Target, a Rieske domain-containing protein from Archaea (the sequence may be one domain of it): MPDEYVRVASTSEIPADKMKAVQYKSQQICLANIKGKFCAIKNTCTHLGGPLAQGKLEDHIVECPWHGSRFDLTTGEVRRGPAQTPEPVYEVKVEGTSILIRPK
Binder, a 75-residue helical minibinder, as it stands at the outset: QPPSLLQIATQMLFEALKAGDPDRAMEVAKEAWEKSRSKEALKALLDMVEKYPTGMKKEVVEKVRKYIRKLLRDN

A model of the two together, with the target as the first chain:
Amino acid sequence: MPDEYVRVASTSEIPADKMKAVQYKSQQICLANIKGKFCAIKNTCTHLGGPLAQGKLEDHIVECPWHGSRFDLTTGEVRRGPAQTPEPVYEVKVEGTSILIRPK
Amino acid sequence: QPPSLLQIATQMLFEALKAGDPDRAMEVAKEAWEKSRSKEALKALLDMVEKYPTGMKKEVVEKVRKYIRKLLRDN
């Protein structure tokens, strides 16, 4: 019944204050390293599908590279439109150097 | 679930700008206009270009911006 954790990256792939698109089953996920804490949200901007991991990361806020929607990486909440719908959030677990995620 | 024509064109335009390939970007915009005949689609593409996306060369973005504005003006 609970969604399984899936290994999506090594901790070395994502230095502090960087982010990367990773795959959870059929979905792309924006995985960010925020000062040593890993956060994950769906990578597809809820406005028109822009790739969040290719945008800008400022603190815990990601800005979509297409039209500048901003999302809180810890909660998925929209901080600035044109997006109006939150991003799904993923739980992140680190085991050794492995980063595992599952839907929250 | 399938991406719309606008979503496909936006992704292709974004990738061409990242590659520093203004000719490809202008081709994407031209094809999007020809397939959709939608000025709203062109305006959405232009809006992305005018955001001056991170990591893109200023001269490439400016060339593509001018081209899309010309498409809007001429149609």

Rieske domains hold an iron-sulfur cluster through paired cysteines and histidines. The binder sits over a patch built mostly from target loops, where L48, G49, P51, P65, W66 and H67 lie close together, with Q54, G68 and R80 around them. The patch is largely nonpolar and aromatic, but it also offers polar groups and exposed backbone.

Two binder helices cover it. On helix 1, L6 and Q7 meet the target's L48, and Q7 also hydrogen-bonds through its side chain to the backbone of L48. T10 and Q11 rest against W66, F14 reaches P51, Q54, P65 and W66, and K18 hydrogen-bonds to Q54. On helix 3, the backbone of A44 hydrogen-bonds to H67, D47 and K51 touch H67, and M48 touches W66. T54, in the loop that follows, meets the target's K56.

Everything below is computed, not measured: a structure prediction model's interface score, rather than a binding assay, decides how each mutant is judged. Each mutant is compared with the template, the best design so far.

The first substitution is T to S at position 10, on helix 1. The mutant is expected to be a weaker binder, and the template stays. T10 rests against the target's W66; with serine, the model no longer places the binder reliably. Serine lacks threonine's methyl group, so the likely cost is nonpolar contact with the tryptophan.

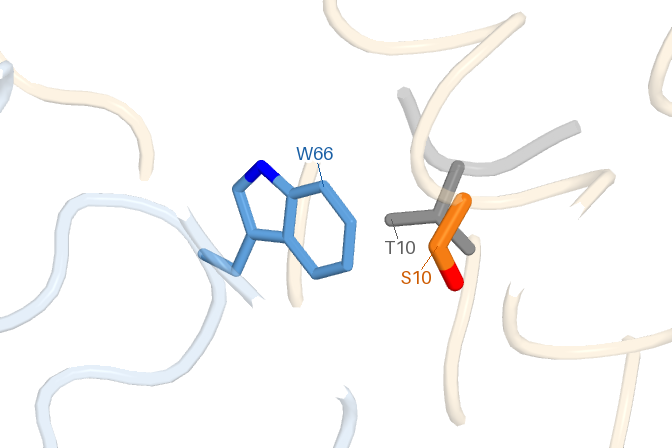
T10S beside the target's W66, with the old side chain in gray, the new one in orange and the target's residues in blue. Here and below, any dashes link polar atoms that lie close in one sampled model; some don't hold up in repeat predictions, and the text doesn't count them.

Next is Q to E at position 11, one residue along the same helix. It is expected to hurt, so the template is kept. Q11 lies against W66, and the glutamate mutant has no dependable placement from which to read a new contact. The two side chains are nearly the same size, so the added negative charge is the probable culprit.

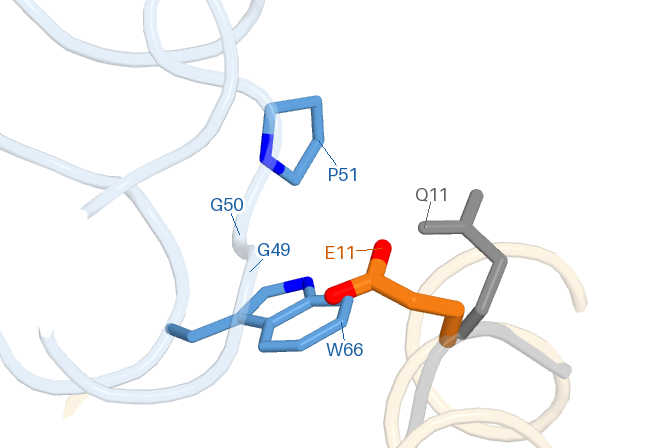
Q11E modelled onto the template's pose, near the target's G49, G50, P51 and W66.

At position 7, near the start of helix 1, Q becomes F. The mutant falls behind in the prediction and is not carried forward. Q7 touches L48 and hydrogen-bonds to that residue's backbone, whereas the phenylalanine version is not docked with confidence. A phenylalanine side chain cannot form the lost hydrogen bond, which may outweigh its extra nonpolar surface.

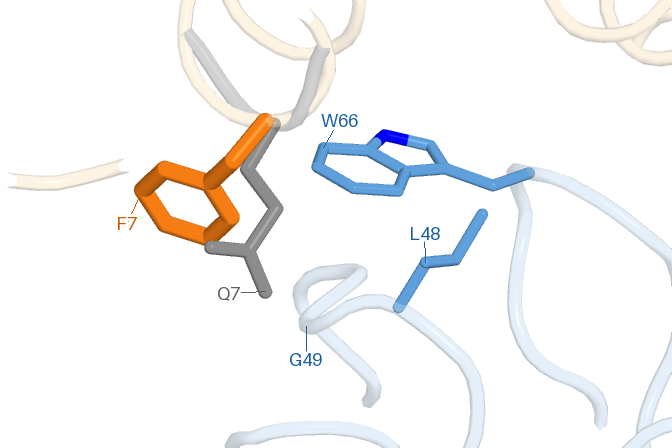
Q7F modelled onto the template's pose, near the target's L48, G49 and W66.

The same position then takes a smaller change, Q to N. This too is a predicted loss, and the template stands. Asparagine keeps the amide group but is shorter, and the model offers no trustworthy interface for it. Perhaps the shorter side chain cannot both touch L48 and reach its backbone.

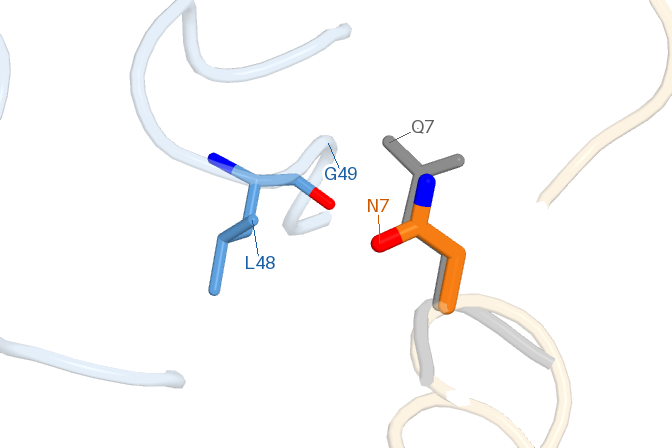
Q7N modelled onto the template's pose, near the target's L48 and G49.

Position 14, in the middle of helix 1, goes from F to I. The mutant is expected to bind less well, leaving the template in place. F14 has the broadest contact of any binder residue here, touching P51, Q54, P65 and W66 of the target. With isoleucine, the predicted placement becomes unreliable. Isoleucine is nonpolar too, so what is missing is probably the flat aromatic ring.

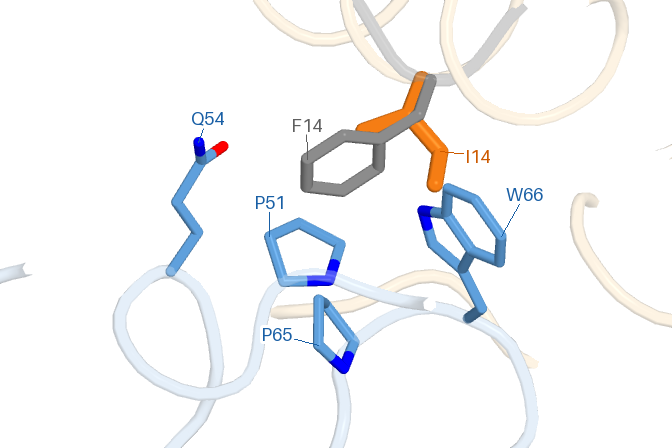
F14I modelled onto the template's pose, near the target's P51, Q54, P65 and W66.

Back at position 11, Q is replaced by M. The prediction hardly separates the mutant from the template, which is retained. The contact hardly differs either: M11 lies against W66, as Q11 does. Both side chains are uncharged and similar in length, which may be why they are interchangeable here.

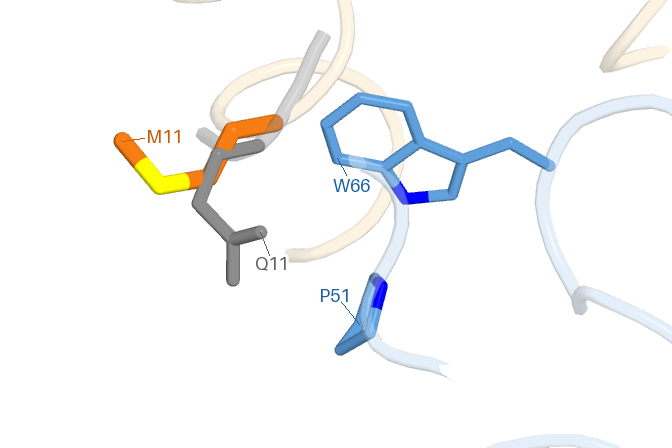
Q11M near the target's P51 and W66.

A further substitution at position 7 turns Q into L. The mutant is predicted to be weaker, and the template remains. Leucine could in principle suit L48, yet the model does not settle on a pose for it. Since leucine is nonpolar and not much different in bulk from glutamine, the missing hydrogen bond to the L48 backbone is a reasonable explanation.

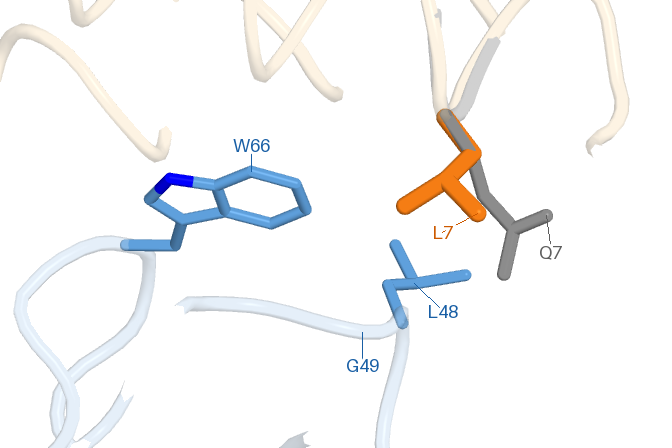
Q7L modelled onto the template's pose, near the target's L48, G49 and W66.

At position 54, in the loop after helix 3, T becomes W. The computed result is about level with the template, which is kept. T54 touches only the target's K56, while W54 spreads over G55, K56, E63, C64 and P65. Binder residue Y52 also gains contact with H67 and G68, but K51 loses its contact with H67. The new contacts may simply be offset by that loss.

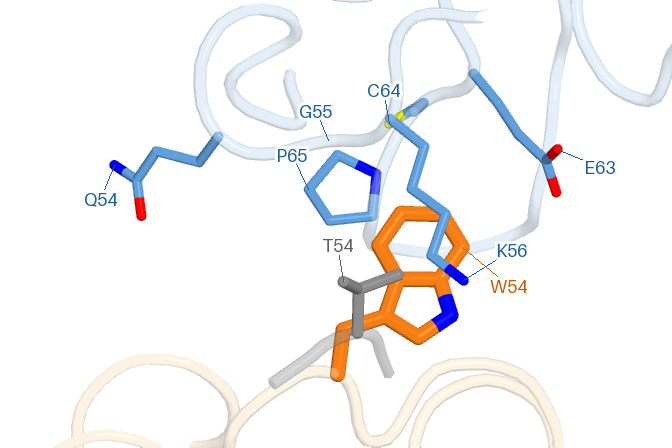
T54W near the target's Q54, G55, K56, E63, C64 and P65.

Two substitutions come together next: Q to K at position 11 on helix 1, and A to S at position 44 on helix 3. The double mutant comes out far ahead in the prediction and becomes the new template. K11 still rests against W66, and the backbone of S44 still hydrogen-bonds to H67. M48 gains contact with H67, while F14 gives up Q54. These modest shifts do not account for so large a gain, and the pair cannot show which substitution matters more.

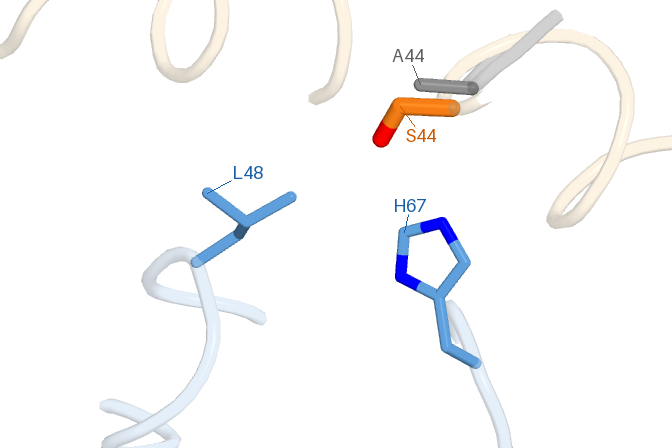
A44S near the target's L48 and H67.

Another pair follows, with Q to Y at position 7 and K to S at position 51, on helix 3. This mutant is expected to be a far weaker binder, so both changes are dropped. In the template, Q7 touches L48 and K51 touches H67; in the mutant, neither new residue has a contact that can be read with confidence. Serine is much smaller than lysine and uncharged, so it probably gives up the reach to H67. How much of the loss belongs to either position is unknown.

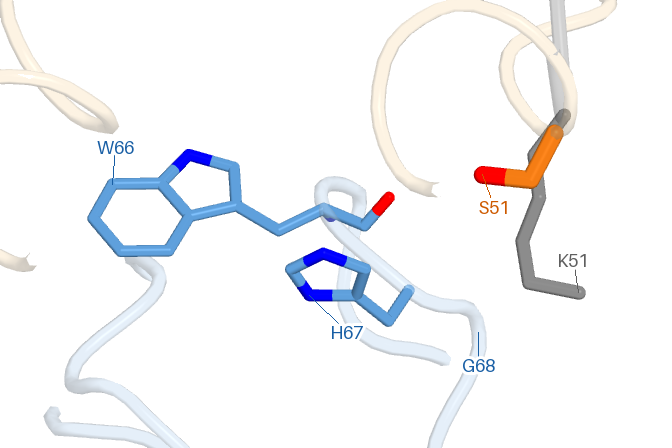
K51S modelled onto the template's pose, near the target's W66, H67 and G68.

Position 51 now changes on its own, from K to R. A large predicted gain results, and R51 is carried forward in the new template. Both side chains touch H67, and D47 gains contact with the same histidine. Arginine keeps the positive charge but ends in a broad, flat group, which may suit an aromatic neighbor better. The gain is predicted even though R51 sits close to the target's R80, a like charge that should be mildly unfavorable.

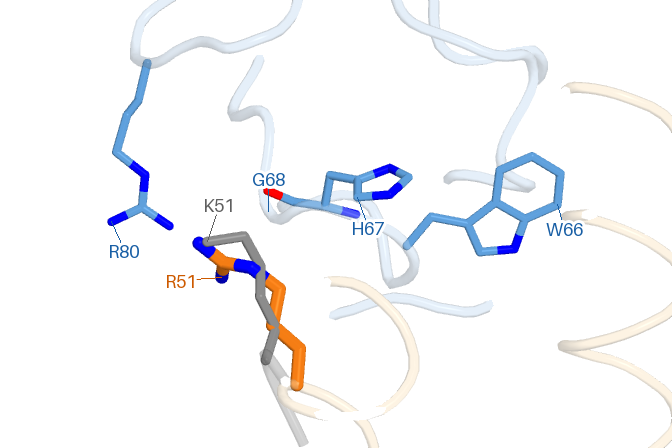
K51R near the target's W66, H67, G68 and R80.

At position 14, F is exchanged for L. The mutant falls far behind in the prediction, and the template holds. F14 touches P65 and W66 in this template, and the leucine version has no clearly defined place on the target. As with isoleucine, a nonpolar side chain without a ring does not seem to be enough.

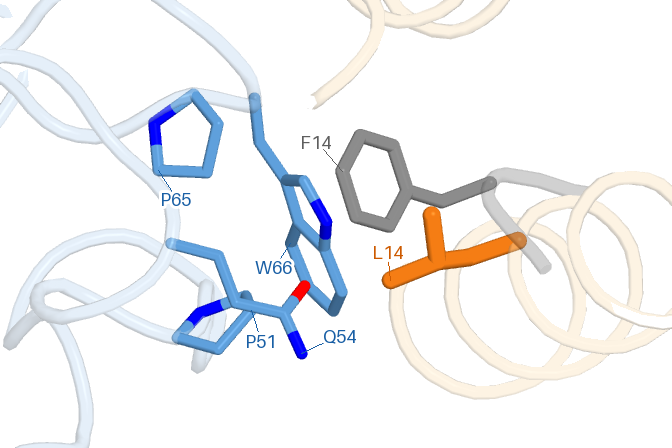
F14L near the target's P51, Q54, P65 and W66.

Position 10 then goes from T to H. The substitution is expected to help, and H10 enters the template. T10 touches only W66, whereas H10 touches both W66 and H67 and hydrogen-bonds to H67. M48 loses its contact with H67 in the exchange. Histidine is both aromatic and polar, a combination that plausibly suits a tryptophan beside a histidine.

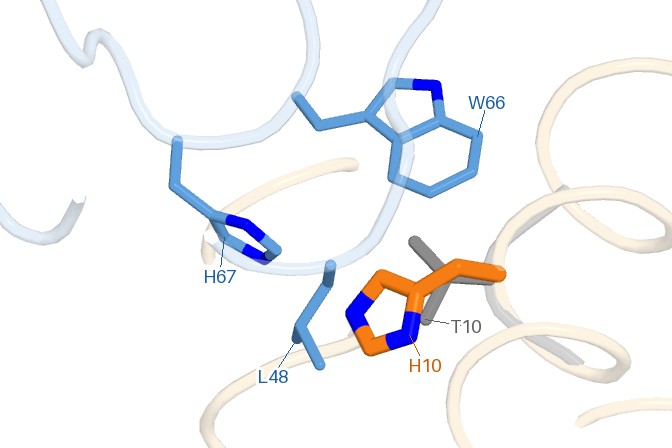
T10H near the target's L48, W66 and H67.

In the next mutant, H becomes Y at position 10 and D becomes M at position 47, on helix 3. Together they are expected to hurt badly, and neither is kept. Y10 touches L48 and W66 but loses both the contact and the hydrogen bond that H10 makes with H67. M47 still touches H67, as D47 does. R51 gains a salt bridge with the target's E63, while L6 loses L48. The lost hydrogen bond is a likely contributor, though the pair leaves the blame unassigned.

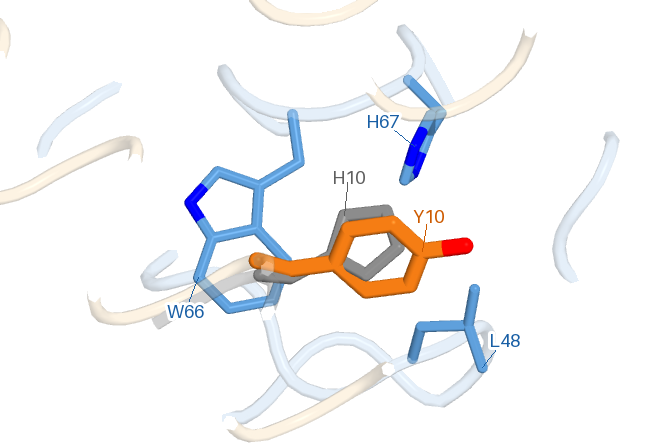
H10Y near the target's L48, W66 and H67.

Position 47 is then changed alone, from D to H. The mutant is predicted to be about as good as the template, which stays in use. The new histidine touches the target's H67, just as D47 does. R51 also gains a salt bridge with E63 and a hydrogen bond to the backbone of C64. Why these additions bring no predicted benefit is not clear from the contacts.

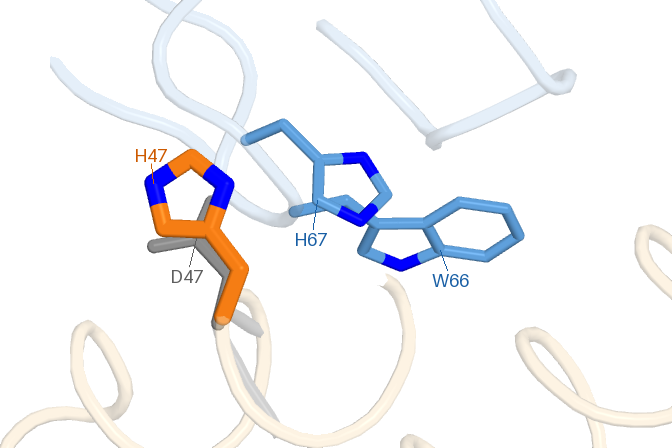
D47H, on the binder, near the target's W66 and H67.

Two positions change at once in the following mutant: F to L at 14 and R to Q at 51. It is expected to be a much weaker binder, and the template is unchanged. F14 touches P51, P65 and W66, and R51 touches H67; neither replacement has a reliably modelled contact. F14L alone already brings a large predicted loss in an earlier template, so it may account for much of this one. Glutamine also removes the positive charge at position 51, but its share cannot be isolated.

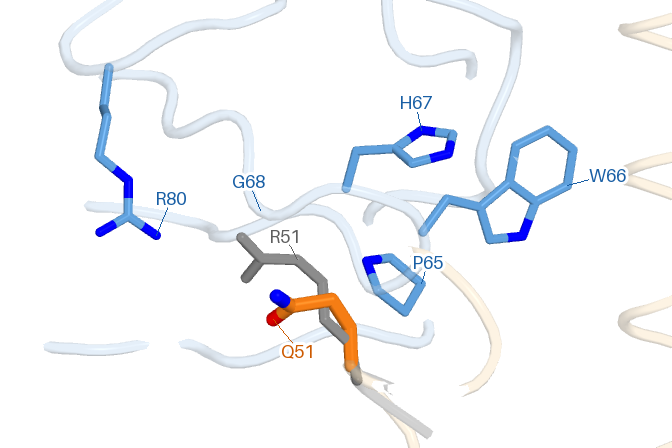
R51Q modelled onto the template's pose, near the target's P65, W66, H67, G68 and R80.

At position 6, near the start of helix 1, L is replaced by F. The mutant is predicted to be the weaker binder, so L6 stays. L6 rests against the target's L48, while F6 keeps no lasting contact with the target. The larger, rigid ring probably fits this spot less well than leucine does.

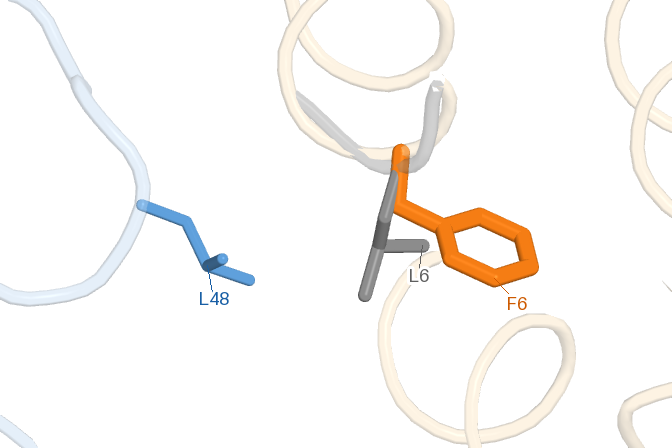
L6F near the target's L48.

The last mutant combines K to F at position 11 with S to H at position 44. It comes out behind in the prediction, and the template is left as it was. F11 still rests against W66. H44 touches L48 and keeps the backbone hydrogen bond to H67, but loses the second hydrogen bond that S44 makes to H67. Q7 regains its hydrogen bond to the L48 backbone, evidently without making up the difference. The lost bond may matter, but the two substitutions cannot be told apart.

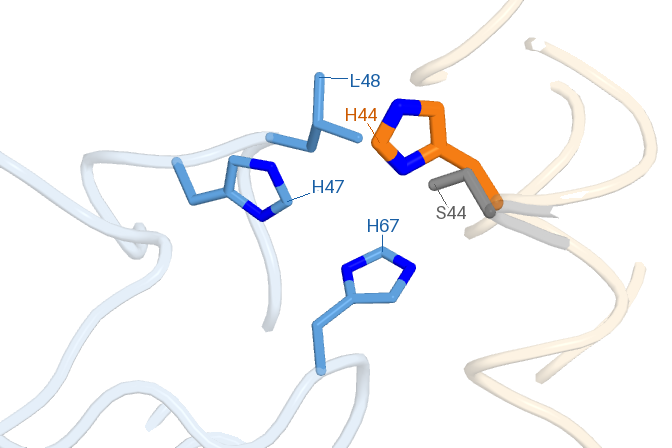
S44H near the target's H47, L48 and H67.

The best design overall is therefore the template that carries H10, K11, S44 and R51, predicted to be a far stronger binder than the starting one: QPPSLLQIAHKMLFEALKAGDPDRAMEVAKEAWEKSRSKEALKSLLDMVERYPTGMKKEVVEKVRKYIRKLLRDN

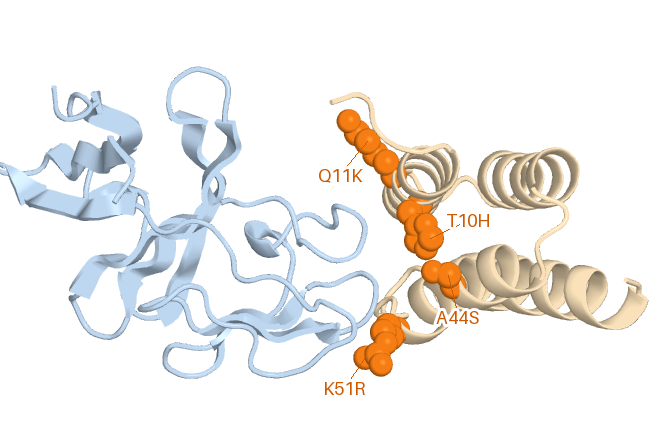
The whole complex, with the target in pale blue, the binder in pale orange and the side chains that differ from the start shown as orange spheres.

What this target wants, as far as the predictions go, is a binder that centers on W66 and H67 and stays anchored at L48. Position 14 carries much of the interface and favors phenylalanine: isoleucine and leucine, nonpolar but without a ring, are both predicted to lose. Position 10 favors histidine, which can touch W66 and H67 and hydrogen-bond as well; serine looks too small, and tyrosine does poorly in a mutant that also changes position 47.

Position 7 favors glutamine, long enough and polar enough for L48 and its backbone. Phenylalanine, asparagine and leucine each lose there, and tyrosine fails alongside a second change. Position 6 favors leucine over phenylalanine. Position 51 favors a long, positively charged side chain, with arginine ahead of lysine; serine and glutamine appear only in losing pairs, so the case against them is weaker.

Position 11 is more tolerant. Glutamine and methionine are level, and lysine belongs to a winning pair, but glutamate is best avoided. Serine at 44 is favored with similar caution, since it was tested only together with lysine at 11. Position 47 accepts aspartate or histidine equally, and a tryptophan at 54 adds contacts without any expected gain. The broader lesson is that more contact does not always mean a better prediction: at this site, the kind of side chain facing L48, W66 and H67 appears to count for more.